Nanobody mutations against an ArsR family transcriptional regulator

The surface covered by this nanobody was a mostly helical patch of an ArsR family transcriptional regulator from Chitinophagaceae, with hydrophobic side chains lying beside polar and charged ones. All structures and binding outcomes here came from prediction, and none was measured.

Target sequence: MLNKPSVPTEGNNAPLLQGEELQLRKAHYLLKALDHRLRIDMILFIHDKGSCTVTDIFISFRLVQAVASQHLAILRRANLVHTERQGKNIYYSLNYPRLNQMLHLIGGLS

Starting nanobody: QVQLVESGGGLVQAGGSLRLSCAASGSIPVVLQRGWYRQAPGKQRELVAAIILNSILRYADSVKGRFTLSRDNAKNTVYLQMNSLKPEDTAVYYCNVKARRTYWGQGTQVTVSS

Here is the predicted structure of the unmutated complex.
């Protein structure tokens, strides 16, 4: 399918360029989020639990809480996890529709 | 109802080879992990080999260099090629798919005699 130009030569096609740069930035965050062994293991851990807190994660992986939070933020920025507040705790769960999109994209690159 | 069907197990002499197959009876969406686990008598089930997120291959240290995981997506099938088999590889081998649900095969016995 034809895509809009991603880089103009000189002109001000700013609205289309801003849209394409946003798409590229989202793809960058997705690829970066998956390019780390610990984050892959965190995705699998969250899957096995169904949902879990940052405490469940940093205890299981023997991490400092701040490190676990940083990795979870990377996953959240890539829209790979959802958060839900229940009382004093924030629960993380996987975004399966987004993971499915990612799996199709990776399959297409091979 | 999707089922996983293993085949290829059996009895083999040490140093020999076997190839396990696991076919899915239908399509499974959003597969996070496909692979093989094994369980020897009196031991916990352990991961042998897996493909994660359709791209990352992982092997147990005890099988690296001897076992090779491969797949045929058109047939919804994964294969485990087991070379240079040792008596300690004796176990029931289980096909596993982690998707929104976790699917297990019935298990296939692999026995390696000395």
């Amino acid at each position: 399918m034809l895509n809009k130009p991603s880089v103009p030569t000189e002109g001000n096609n700013a609205p289309l360029l801003q849209g394409e740069e946003l798409q590229l930035r989202k793809a960058h965050y997705l690829l970066k989020a998956l390019d780390h062994r610990l984050r892959i293991d965190m995705i699998l851990f969250i899957h096995d639990k169904g949902s879990c807190t940052v405490t469940d994660i940093f205890i299981s992986f023997r991490l400092v809480q701040a490190v676990a939070s940083q990795h979870l933020a990377i996953l959240r920025r890539a829209n790979l996890v959802h958060t839900e507040r229940q009382g004093k705790n924030i629960y993380y769960s996987l975004n399966y529709p987004r993971l499915n999109q990612m799996l199709h994209l990776i399959g297409g690159l091979s | 109802q999707v089922q996983l069907v293993e085949s290829g197990g059996g009895l083999v002499q040490a140093g020999g080879s076997l190839r396990l197959s696991c076919a899915a009876s239908g399509s499974i969406p959003v597969v996070l992990q496909r692979g093989w686990y094994r369980q020897a008598p009196g031991k916990q089930r352990e991961l042998v080999a897996a493909i994660i997120l359709n791209s990352i291959l992982r092997y147990a240290d005890s099988v690296k260099g001897r076992f090779t995981l491969s797949r045929d997506n058109a047939k919804n099938t994964v294969y485990l090629q087991m070379n240079s088999l040792k008596p300690e590889d004796t176990a029931v081998y289980y096909c596993n798919v982690k998707a929104r649900r976790t699917y297990w095969g019935q298990g296939t016995q692999v026995t390696v005699s000395s």

Numbering is sequential along each chain, with no antibody scheme applied. Each mutant was built on and compared with the template, meaning the best design up to that point.

Once P29T and R100E were made, the predicted interaction was about as strong as the template's. Neither proline nor threonine at CDR1 position 29 made steady contact. In CDR3, Arg100 had rested against target Tyr96, whereas glutamate only grazed target His47. Neither mutation was kept.

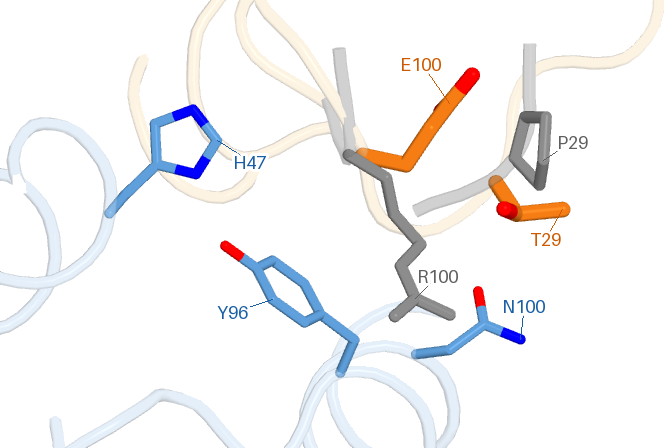
P29T and R100E with target His47, Tyr96 and Asn100; in close-ups, old side chains are gray, new ones orange and target residues blue. Dashes in these pictures mark polar contacts in a single prediction; only those that persist from model to model count as bonds in the text.

For Q33Y with L53P, the predicted outcome was a large loss of affinity. CDR1 Gln33 had brushed target Leu44, and CDR2 Leu53 had lain against target Met102 and Leu103. The mutant could not be placed reliably and was dropped. Proline may have distorted CDR2, though the bulky tyrosine could also have been responsible.

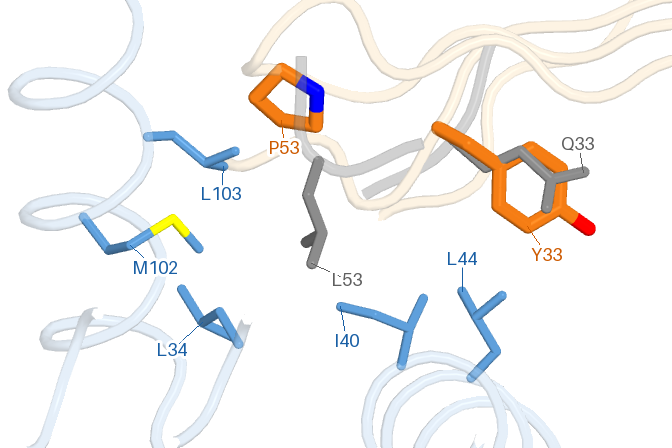
Q33Y and L53P laid onto the template's pose, with target Leu34, Ile40, Leu44, Met102 and Leu103.

The V30A and R100E mutant was predicted to bind more tightly and became the template. In CDR1, Ala30 retained valine's packing against target Tyr96 and Asn100 and added a backbone hydrogen bond to that asparagine, perhaps because a smaller side chain let the loop approach. Glu100 packed against target Tyr96, as arginine had. Neither mutation was tested alone, so the credit was uncertain.

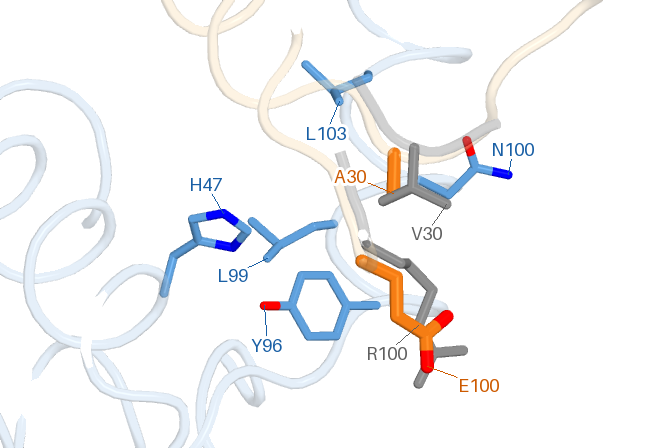
V30A and R100E with target His47, Tyr96, Leu99, Asn100 and Leu103.

With P29T and L53F, the modelled grip was tighter than before, and both were carried forward. Position 29 only skimmed target Asn100 with either residue. Leu53 had touched target Leu34 and Leu103 in the template, and phenylalanine reached Ile40 and Ile43 as well. Fuller coverage of this hydrophobic cluster was the likelier explanation, although L53F was not isolated.

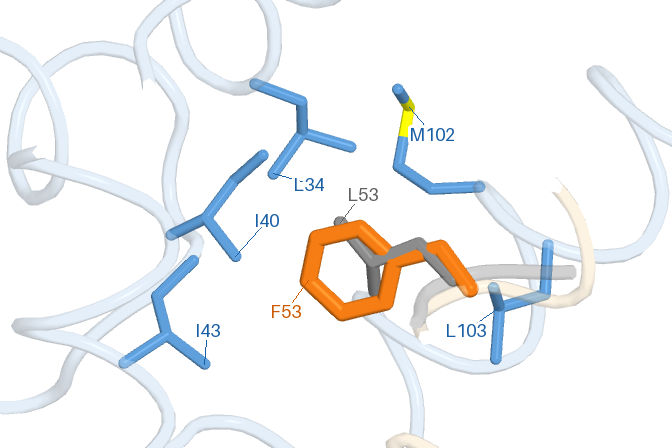
L53F with target Leu34, Ile40, Ile43, Met102 and Leu103.

Changing to L32F and T102S made the predicted hold far looser, and both were discarded. CDR1 Leu32 had sat against target His47 and Leu99. In a shifted pose, phenylalanine also reached target Ile43, Leu94 and Tyr96 and formed a backbone hydrogen bond to Asn100, while binder Gln33 bonded to target His47. However, Ala30 lost its packing and hydrogen bond with target Asn100, and serine did not keep CDR3 Thr102's hydrogen bond to target His47. The new contacts apparently failed to compensate for those displaced.

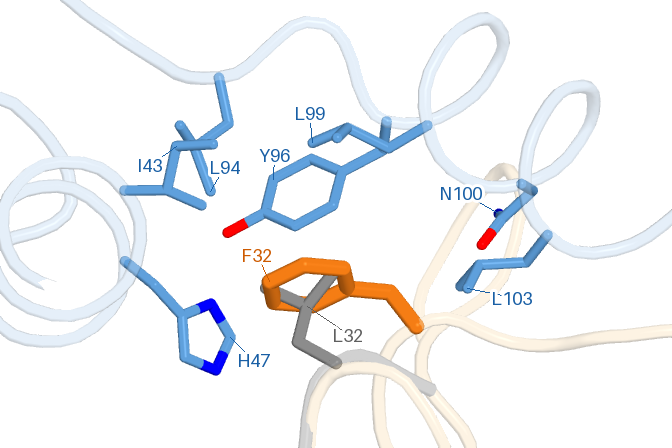
L32F with target Ile43, His47, Leu94, Tyr96, Leu99, Asn100 and Leu103.

Once T102P was made, the predicted interaction was severely undermined, and the template stayed. No dependable pose emerged. Proline has neither a hydroxyl nor a backbone NH, so it may have broken Thr102's hydrogen bond to target His47, strained the base of CDR3, or both.

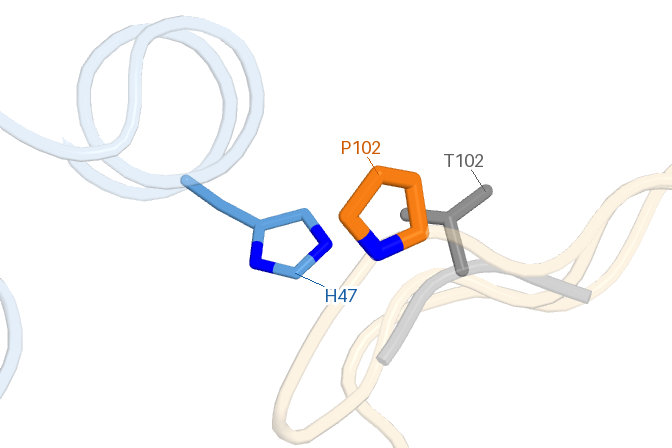
T102P with target His47.

For F53N, the prediction was a large loss of affinity, and it was rejected. The model found no convincing placement. Phe53 had covered target Leu34, Ile40, Ile43 and Leu103, and a small polar amide is a poor partner for such side chains. As a single mutation, this was direct evidence that position 53 mattered.

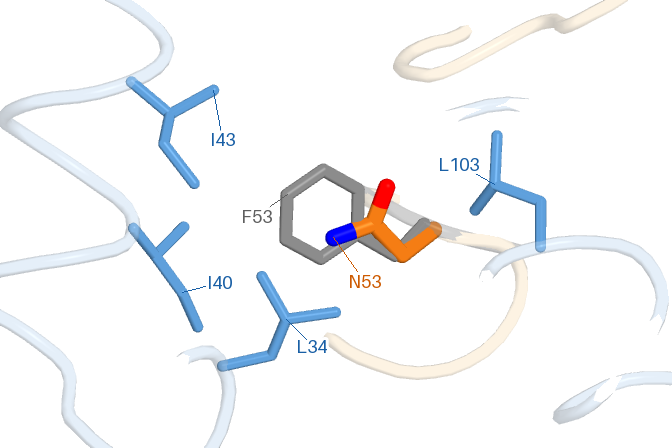
F53N laid onto the template's pose, with target Leu34, Ile40, Ile43 and Leu103.

The R101G mutant was expected to bind more tightly and became the template. CDR3 Arg101 had no stable target contact, and glycine only just reached target His47, so the contacts did not explain the gain. Extra backbone freedom may have helped the loop settle.

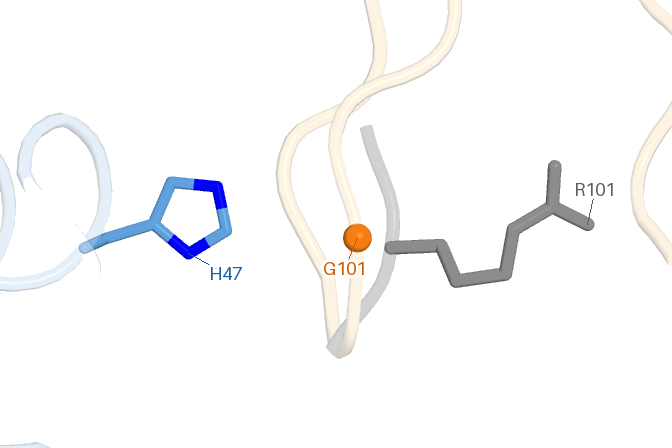
R101G with target His47.

With L32P and F53R, the predicted grip was far looser, and neither was kept. No credible pose was found. Proline removed the leucine that met target His47 and Leu99, while arginine brought a charge to the position facing the hydrophobic cluster. Either could have been enough.

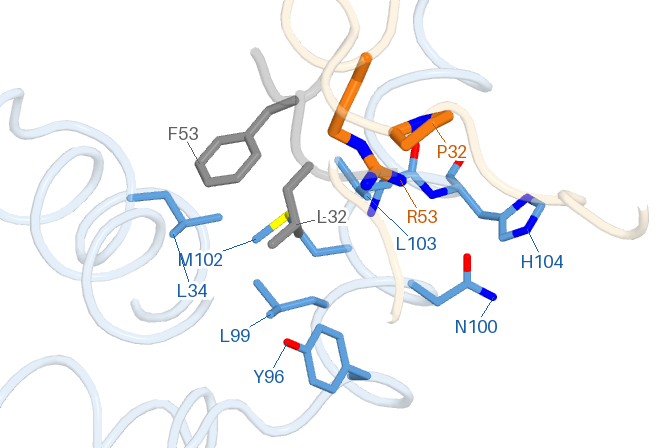
L32P and F53R laid onto the template's pose, with target residues including Leu34, Tyr96, Leu99 and Leu103.

Changing to L32I and R58Y loosened the predicted hold, so the template stayed. Ile32 kept target His47 but exchanged Leu99 for Leu44, and binder Phe53 picked up that Leu99 contact. CDR2 Arg58 had formed a salt bridge with target Asp41 while packing against the like-charged target Arg37. Tyrosine merely brushed that arginine. Losing the bridge may have outweighed any relief from repulsion, though the reshaped residue 32 could have contributed.

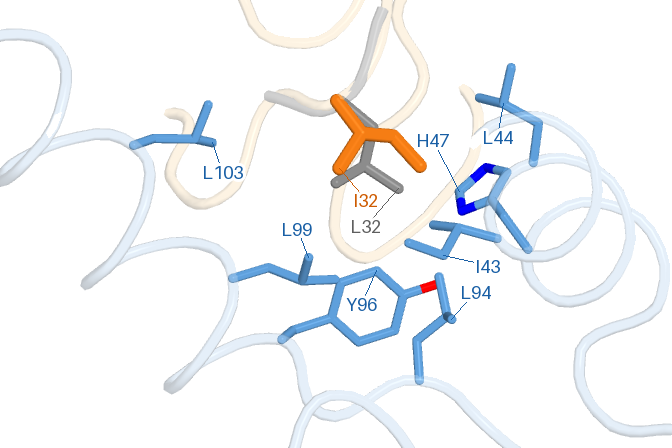
L32I with target Ile43, Leu44, His47, Leu94, Tyr96, Leu99 and Leu103.

Once F53H and K98P were made, the modelled interaction was greatly weakened, and both were dropped. The mutant had no trustworthy pose. Histidine offered the hydrophobic cluster a smaller, more polar ring. CDR3 Lys98 had lain along target His47 and formed a salt bridge with target Asp48, which proline could not do. The two effects could not be separated.

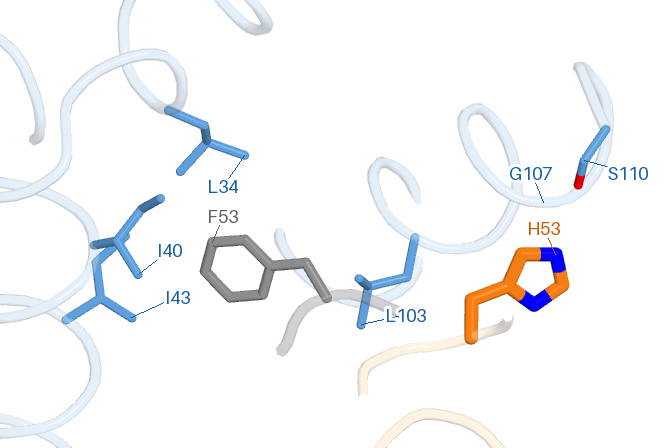
F53H laid onto the template's pose, with target residues including Leu34, Ile40, Ile43 and Leu103.

For L32K with I52M, the computed outcome was a steep fall in affinity, and neither was retained. Placement was again unreliable. Lysine introduced a charge where leucine had met target His47 and Leu99, and flexible methionine replaced CDR2 Ile52, which had packed against target Leu44. The charge seemed the harsher change, but was not tested alone.

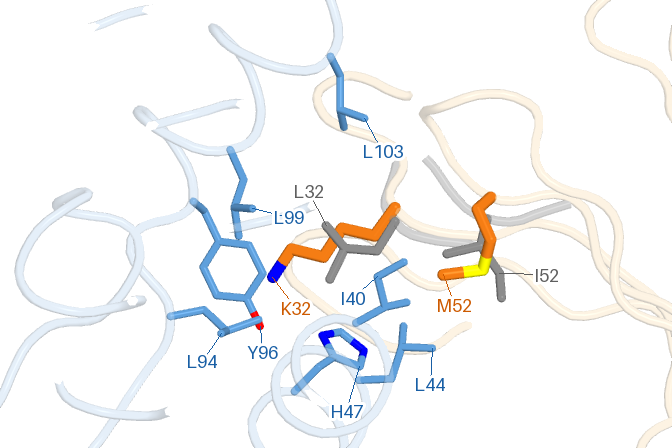
L32K and I52M laid onto the template's pose, with target residues including Leu44, His47 and Leu99.

The I52W and F53W mutant was predicted to be a far looser binder and was set aside. It could not be positioned with confidence. Both replacements were hydrophobic, but adjacent tryptophans may have been too bulky for the space over target Leu44 and the neighbouring cluster.

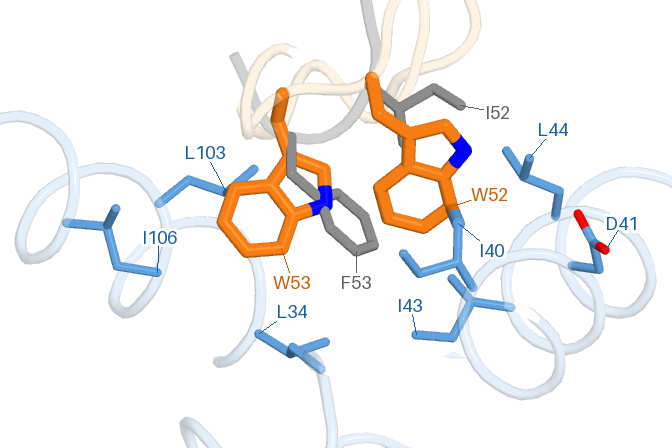
I52W and F53W with target Leu34, Ile40, Asp41, Ile43, Leu44, Leu103 and Ile106.

With V31W and R58Q, the expected grip was looser than before, and the template stayed. CDR1 position 31 only grazed target Leu103 as either residue. Gln58 hydrogen-bonded to target Arg37 but gave up the salt bridge to Asp41, and binder Ala30 lost its packing against target Tyr96. As with R58Y, the result suggested that the bridge was useful, although both mutants carried a second mutation.

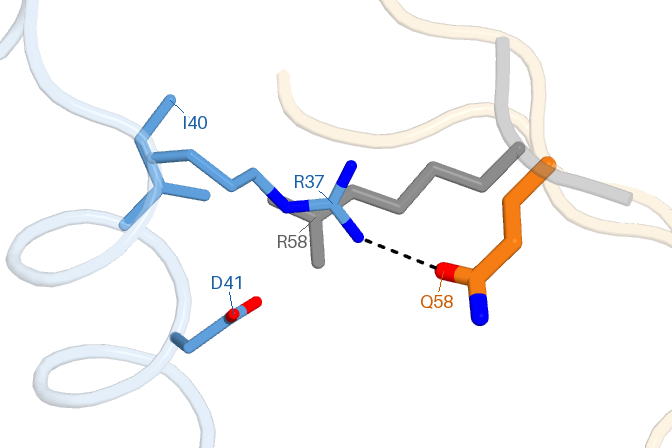
R58Q with target Arg37, Ile40 and Asp41.

Changing to L32Y made the predicted hold far looser, and it was not adopted. The nanobody took a different pose, with tyrosine against target His47 and Tyr96 where leucine had met His47 and Leu99. Together with the L32F mutant, this suggested that an aromatic ring here did not fit the template's arrangement.

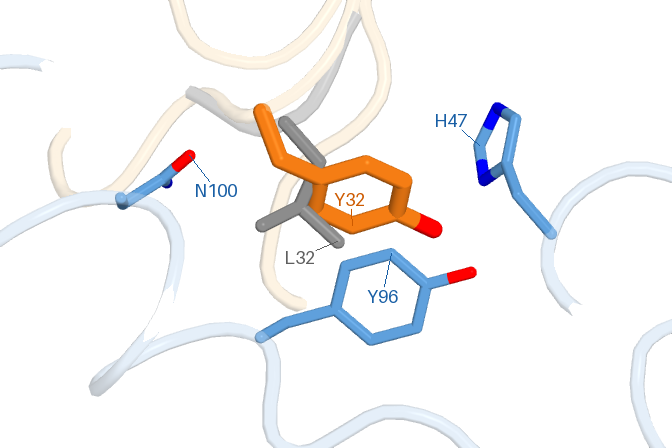
L32Y with the old binder laid onto the new pose, showing target His47, Tyr96 and Asn100.

Once Q33L was made, the predicted interaction stayed about level with the template's. Leucine packed against target Leu44, which glutamine had only brushed, and binder Ile52 gained contact with target Ile40. The added hydrophobic contact brought no clear benefit, and the mutation was not kept.

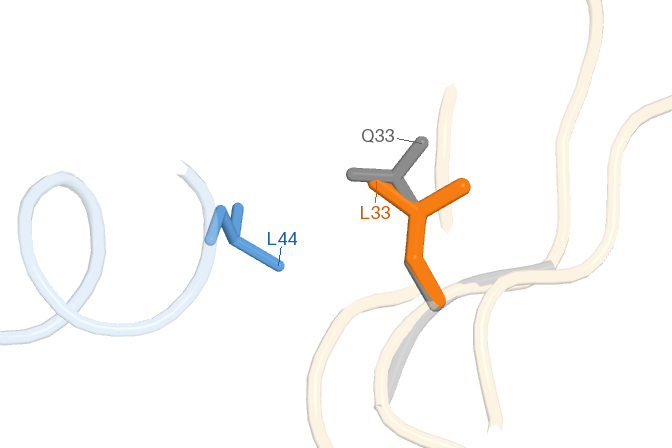
Q33L with target Leu44.

For A30L with K98I, the predicted outcome was a large loss of affinity, and both were rejected. Leu30 added target Leu103 to its packing against Tyr96 and Asn100 but, like the original valine, lacked the backbone hydrogen bond. Ile98 lost the salt bridge to target Asp48 and hardly reached His47. Binder Ile52 gained target Ile40, but Glu100 left target Tyr96 and Thr102 lost its bond to target His47. Extra hydrophobic contact seemingly could not replace these polar links.

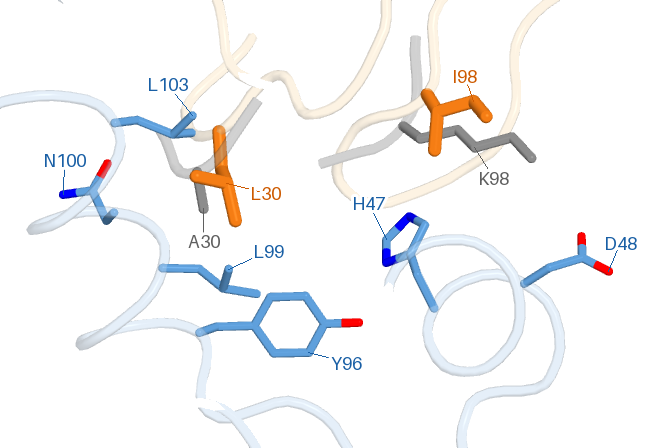
A30L and K98I with target His47, Asp48, Tyr96, Leu99, Asn100 and Leu103.

The best design overall carried P29T, V30A, L53F, R100E and R101G. Its predicted binding was far better than that of the starting nanobody, with moderate confidence in the modelled interface.

Final nanobody: QVQLVESGGGLVQAGGSLRLSCAASGSITAVLQRGWYRQAPGKQRELVAAIIFNSILRYADSVKGRFTLSRDNAKNTVYLQMNSLKPEDTAVYYCNVKAEGTYWGQGTQVTVSS

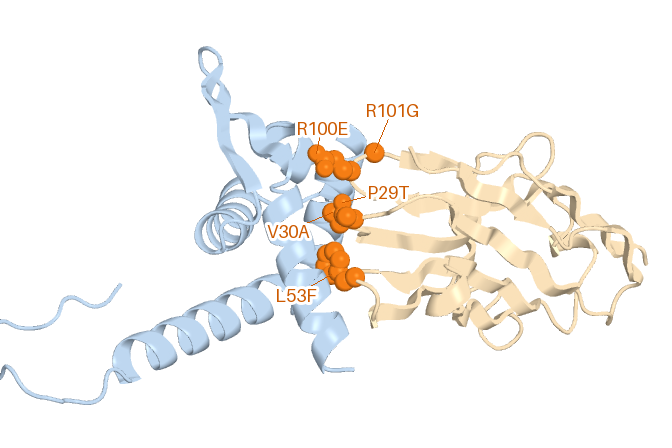
The final complex, with the target pale blue, the binder pale orange and side chains that differ from the start as orange spheres.

The predictions favored a hydrophobic centre of closely matched size: binder Phe53 over target Leu34, Ile40, Ile43 and Leu103, binder Ile52 against target Leu44, and binder Leu32 against target His47 and Leu99. They also favored a small residue at binder position 30, where alanine's backbone bonded to target Asn100, and glycine over arginine at binder position 101.

Around that centre, the preferred designs kept salt bridges from binder Arg58 and Lys98 to target Asp41 and Asp48, respectively, and hydrogen bonds from binder Thr102 and the Ala99 backbone to target His47. The predictions disfavored aromatic rings at binder position 32, polar or charged residues at 53, paired tryptophans at 52 and 53, prolines at contact positions and loss of either salt bridge, though much of that evidence came from double mutants.